Editing a minibinder against an Archangium STAS/SEC14 domain-containing protein

Target sequence: MSESRCFASLDDSHWPLLITRIVGEGSNQEFDDYLVRSTRSMDRGQTHVLVVDLSDAVGMSPEQRRRLEQWSQDHDEVMQRTVVGTAYITSTAVVRLALSVLLHVRRPPYPYIIVAREQQALEWAIKRLEDVGLHASAGRIRRDLGLLSQPRAG

Starting binder: MKLTEEQQRNLLELVIELYTKYVIKDLKNLEDYKEEYKDAIEDNIDDFEEELEEIIDDFFENEEEMSDADLDNKFKEAAEKFKEKILKK

This is the structural model for those sequences.
């Protein structure tokens, strides 16, 4: 199942790392499905970190923005308790600027970073897991994702 | 993604609008905020937004050299200058 036709993919095979990839502009149905899947991840009630890849995202309609705002309000307490961070990936300067301002204005209940490259996001996310004591998970994830390009003495 | 020039301009105008509203809301929530400051805000808002636009223009002219953190810091510096002008009146 390697087709990339999906508006949103949520890859939890490396839990407690959740990797979400957003591609293009989704229909309202596709956006609602994404929110349902996101709710299922939150319903685990487990400490986790998010990587959200927006490299191929185009935007969202005003209606989708309202639904995301409501979803965020509904899950604010569980996100504050369970999400230890979110790393956003975007290489488009205008999108990075817009995201930075939006997150500053509507501050999420978790630490975040905006980076241009997937490896930067993964390294940051794994560090967050280490910082909260999930060392075995972090080690497994590094091995499974092939992050052998660890900083060499810096 | 590749945005058209019009899409980029519309997004940038939105960014300036949102950040300006945020800064003004933050200023109005201060315990020391006085009604007389509304006139100072009106007198200075265009200059503030022009400064934000200049920062954005510099960002795009130097996009390989200016990080997101640099951009955020420049926005914050502009906001602090704006607030200082308002509160010192």

The structures here are computed, not measured, so every effect on binding is a prediction.

What happens when the first round makes L18R, Y19A, F59L and D68E in the binder? L18 grazes target V105, Y19 and F59 rest on target V101 and A93, and D68 forms a salt bridge with target R96. Predicted binding is weaker, with no reliable pose. Lost nonpolar contact may be responsible, but no edit can be singled out. The starting binder remains the parent, the best design so far.

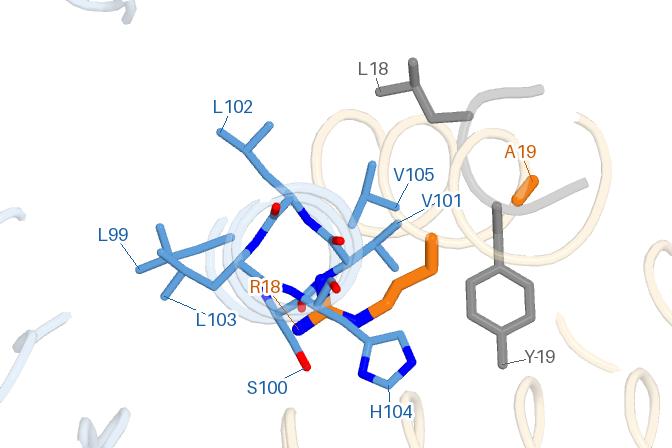
L18R and Y19A near target V101 and V105, laid onto the parent's pose, with old side chains gray, new ones orange and target residues blue. Here and below, any dashes link polar atoms that lie close in one sampled model; the text counts only contacts that most of the models share.

How do L11M and L18I fare? Both sit in the binder's first helix, where L11 touches target V94 and A98 and L18 only brushes V105. The pair is predicted to bind more tightly and becomes the parent. M11 adds target V95, while I18 settles against L102 and V105, so fuller coverage of this hydrophobic target helix probably helps.

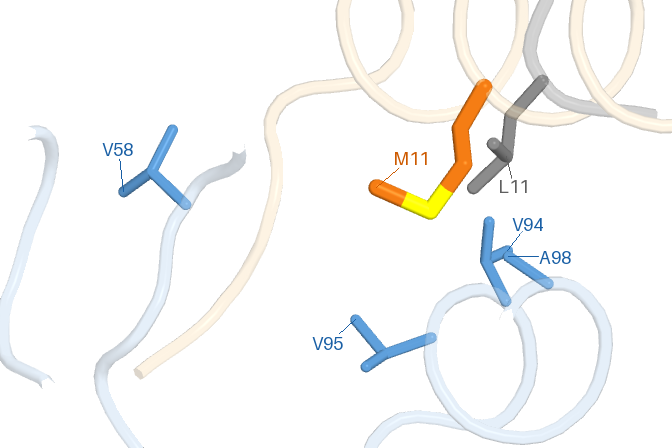
L11M beside target V58, V94, V95 and A98.

What about D68E and L71V in the binder's third helix? D68 pairs with target R96, and L71 lies against target L97. The predicted effect is positive, and both edits are kept. E68 retains the salt bridge and also packs against R96, V71 stays on L97, and binder F59 now reaches L97 too. Glutamate's extra length may suit the arginine, though the smaller valine could also contribute.

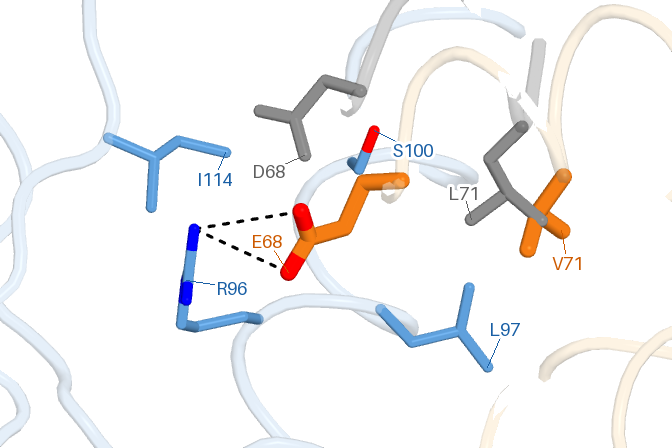
D68E and L71V beside target R96, L97 and S100.

Can the binder take L12P, I18L, Y19H and I56Y together? The old residues touch target V94, L102/V105, V101/V105 and L97, respectively. Predicted binding is much weaker, no dependable pose emerges, and the parent stands. A proline inside a helix is a plausible culprit, although the other edits also disturb hydrophobic contacts.

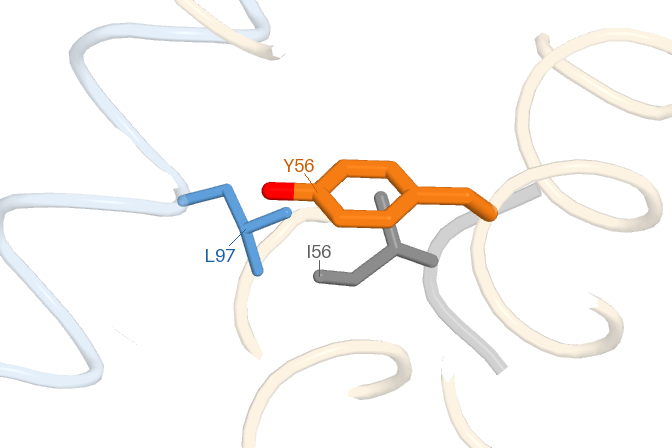
I56Y near target L97, laid onto the parent's pose.

What does D72F do alone? D72, in the binder's third helix, hydrogen-bonds to target H104. Predicted binding is about the same, so the edit is not kept. The new ring lies across target S100, V101 and H104, but the hydrogen bond goes, as do other contacts, including binder F75 on V101. Gains and losses may cancel.

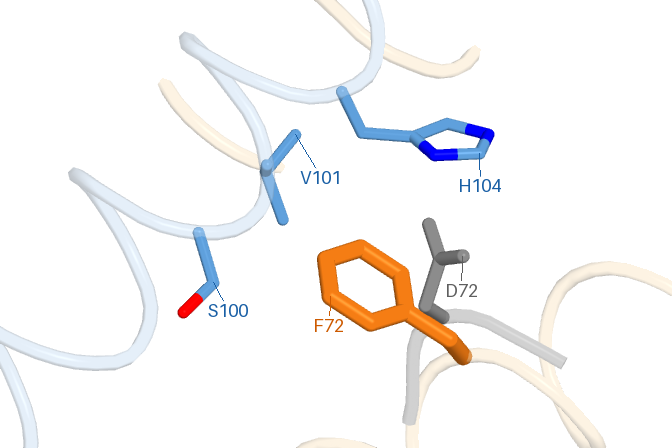
D72F beside target S100, V101 and H104.

How does the parent respond to V15L and E63M? Binder V15 sits against target A98 and V101, and E63, in a loop, skims target A93. The predicted effect is roughly neutral, and the parent stays. L15 extends to target L102 and M63 still hardly meets A93, while binder L3 leaves target V94, perhaps offsetting the gain.

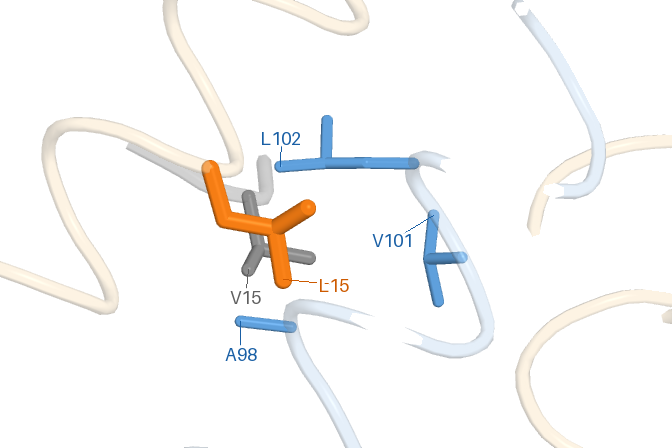
V15L beside target A98, V101 and L102.

What follows from M11Q, V15L, I56F and F75H? M11 covers target V94, V95 and A98, V15 meets A98 and V101, I56 meets L97, and F75 meets V101. This variant is predicted to bind far more weakly and is dropped. It has no trustworthy pose, but polar glutamine and histidine seem ill suited to such nonpolar partners.

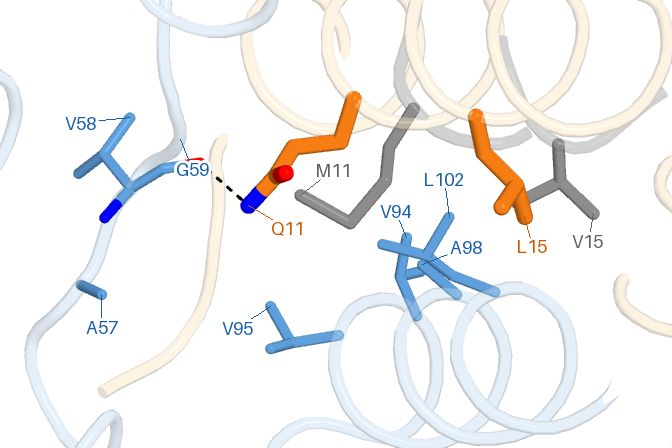
M11Q and V15L near target V94, V95, A98 and L102.

What if E63Y accompanies the reversal E68D? Binder E63 is at the fringe of target A93, while E68 packs and pairs with target R96. Predicted binding is much weaker, so the parent is unchanged. Y63 touches A93 and R96, and D68 keeps the salt bridge and hydrogen-bonds to target S100. These contacts do not explain the drop, though it fits the earlier hint that glutamate suits position 68.

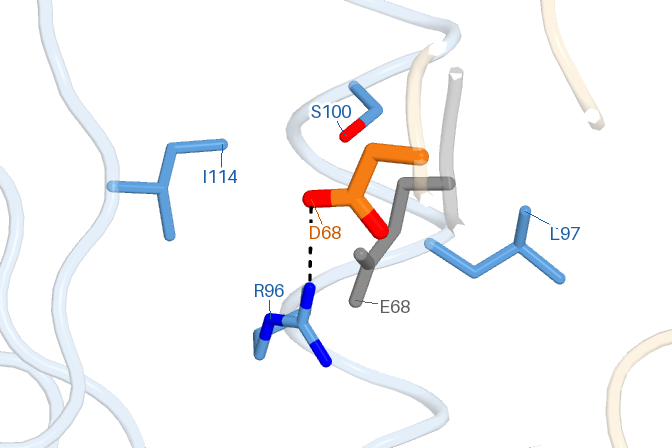
E68D beside target R96, L97 and S100.

How do V15R and E63Q play out? Binder V15 faces target A98 and V101, and E63 has only a glancing contact with A93. The predicted effect is strongly negative, with no credible pose, and neither edit is kept. Arginine likely fits poorly where valine and leucine were accommodated, since its charge would face a hydrophobic surface.

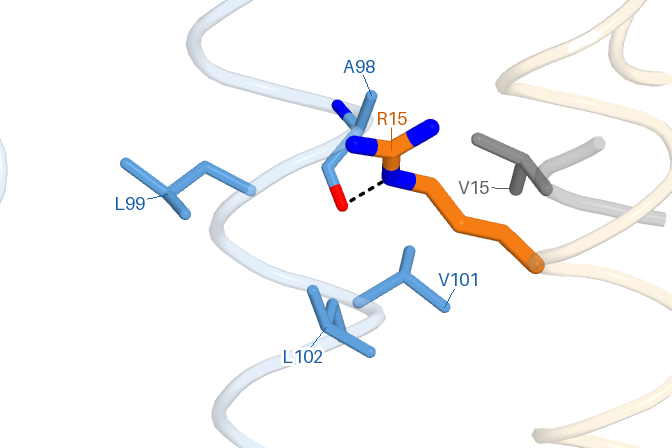
V15R near target A98, V101 and L102.

What does F75I change? F75, in the binder's third helix, rests on target V101. The variant is predicted to bind much more weakly, lacks a reliable pose and is set aside. D72F lost the same contact without a net penalty, so the ring may matter more for supporting the binder's own fold.

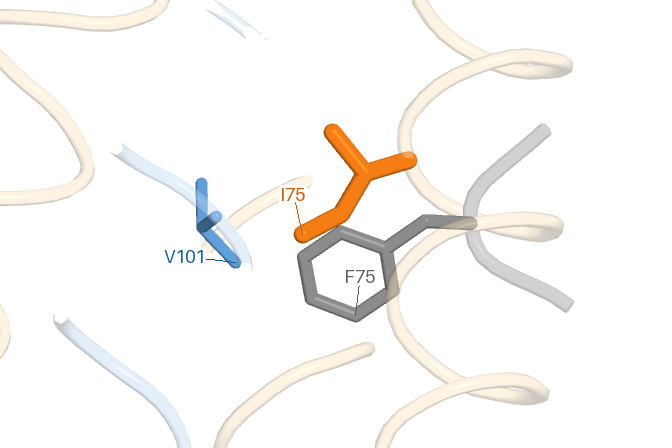
F75I near target V101.

What comes of combining M1S, K25E, F60L and D72F? M1 touches target D56 and V58, K25 has no steady partner, F60 covers target A93, V94 and L97, and D72 bonds to H104. Predicted binding is stronger, giving a new parent. S1 makes a backbone hydrogen bond with target S55, E25 pairs with target R106, L60 only grazes V94, and F72 covers S100, V101 and H104. Binder E17 also gains a salt bridge to target R65. The new charge pairs may help, but no edit is isolated.

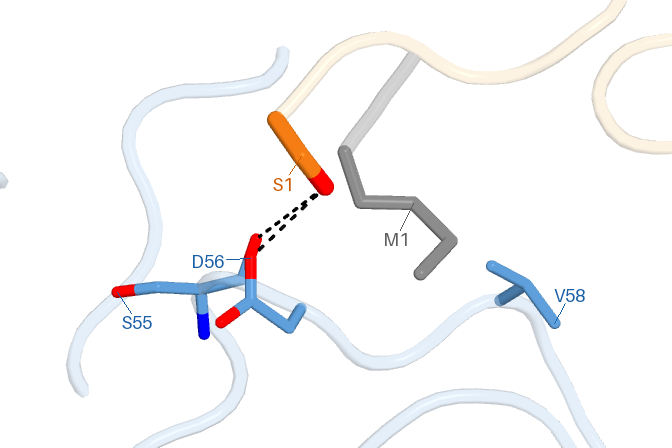
M1S beside target S55, D56 and V58.

What does K21D do in the binder's first helix? K21 holds its positive charge close to target R65. The design is predicted to bind more tightly, and the edit carries forward. D21 forms a salt bridge with R65, so turning repulsion into attraction is the likely reason.

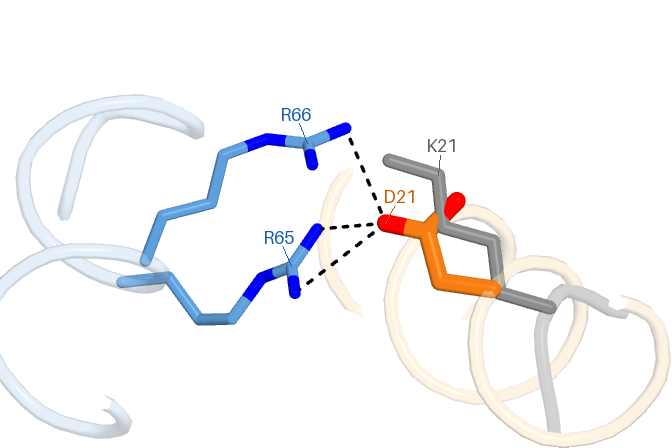
K21D beside target R65 and R66.

And D21N with E25K? These binder acids pair with target R65 and R106, respectively. Predicted binding is weaker, and the parent keeps both acids. Neither N21 nor K25 finds a steady partner. Asparagine resembles aspartate in shape, which suggests that charge is what counts here.

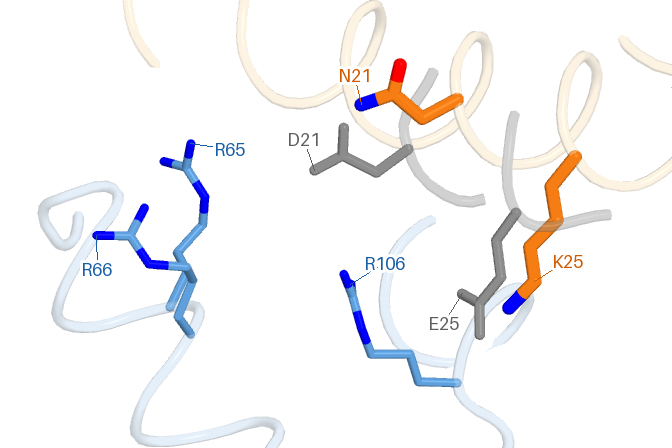
D21N and E25K near target R65, R66 and R106.

How does E63L fare alone? In the current parent, this binder loop glutamate lies against target A93. The predicted effect is positive, and the edit is adopted. L63 touches the same alanine, so the contacts say little. Leucine may match that nonpolar spot better, though the variants carrying methionine or tyrosine here showed no gain.

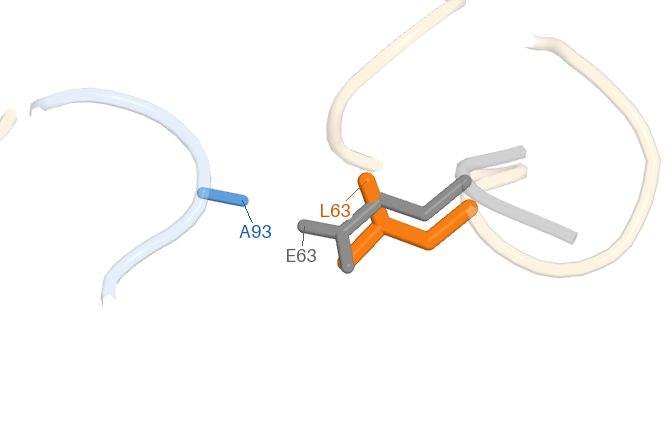
E63L beside target A93.

What happens with L3E and E25Q? L3, in the binder's opening loop, sits on target V58 and T92, and E25 pairs with target R106. Predicted binding is far weaker, and both edits are discarded. Neither new residue holds a steady contact, and binder S1 loses its bond to target S55. Losing a hydrophobic anchor and a charge pair together probably accounts for it.

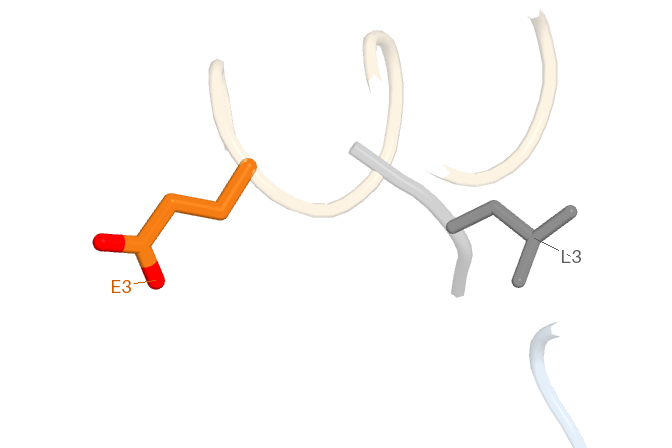
L3E, with the old binder laid onto the new pose and no target residue close enough to draw.

What do M11F and F59Y bring? Binder M11 touches target V94 and V95, and F59, in the second helix, touches target L97. The pair is predicted to bind more tightly and is kept. F11 retains both valines and reaches the target loop at V58 and G59, Y59 stays on L97, and binder E17 gains a salt bridge to target R66. The broad ring at 11 may bridge loop and helix, though its effect is not separated from that of Y59.

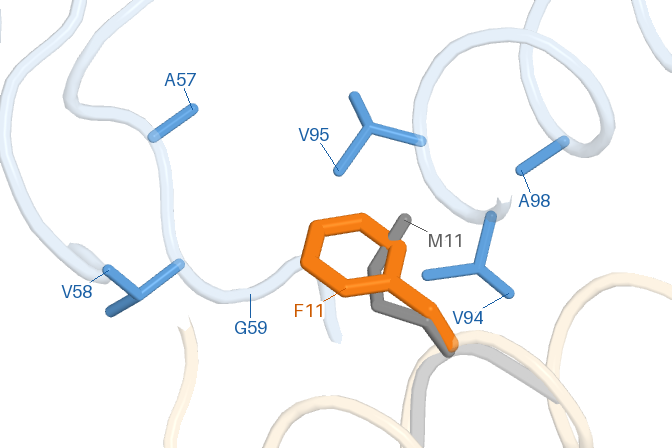
M11F beside target V58, G59, V94 and V95.

This last parent is the best design overall, with a confidently modeled interface and far stronger predicted binding than the start.

Final binder: SKLTEEQQRNFLELVIEIYTDYVIEDLKNLEDYKEEYKDAIEDNIDDFEEELEEIIDDYLENLEEMSEADVFNKFKEAAEKFKEKILKK

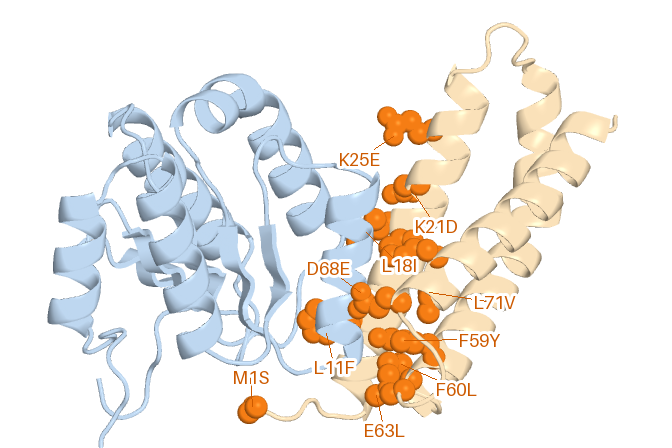
The final complex, with the target pale blue, the binder pale orange and side chains that differ from the start as orange spheres.

The predictions favor hydrophobic coverage of the target helix from A93 to V105. Binder F11 spans target V94, V95 and the neighboring loop, with L3 on V58 and T92. Aliphatic V15 and I18 and aromatic Y19, Y22 and F72 cover the stretch from L97 to V105. Binder I56, Y59 and V71 surround target L97, and L60 and L63 meet A93.

Around that patch, the predictions favor acids facing the target's arginines: binder E17 for R65 and R66, D21 for R65, E25 for R106 and E68 for R96. They argue against positive charge at 21 or 25, polar or charged replacements on the hydrophobic face, and probably proline within the first helix. They also favor keeping F75, even though it has no steady target contact in the final model.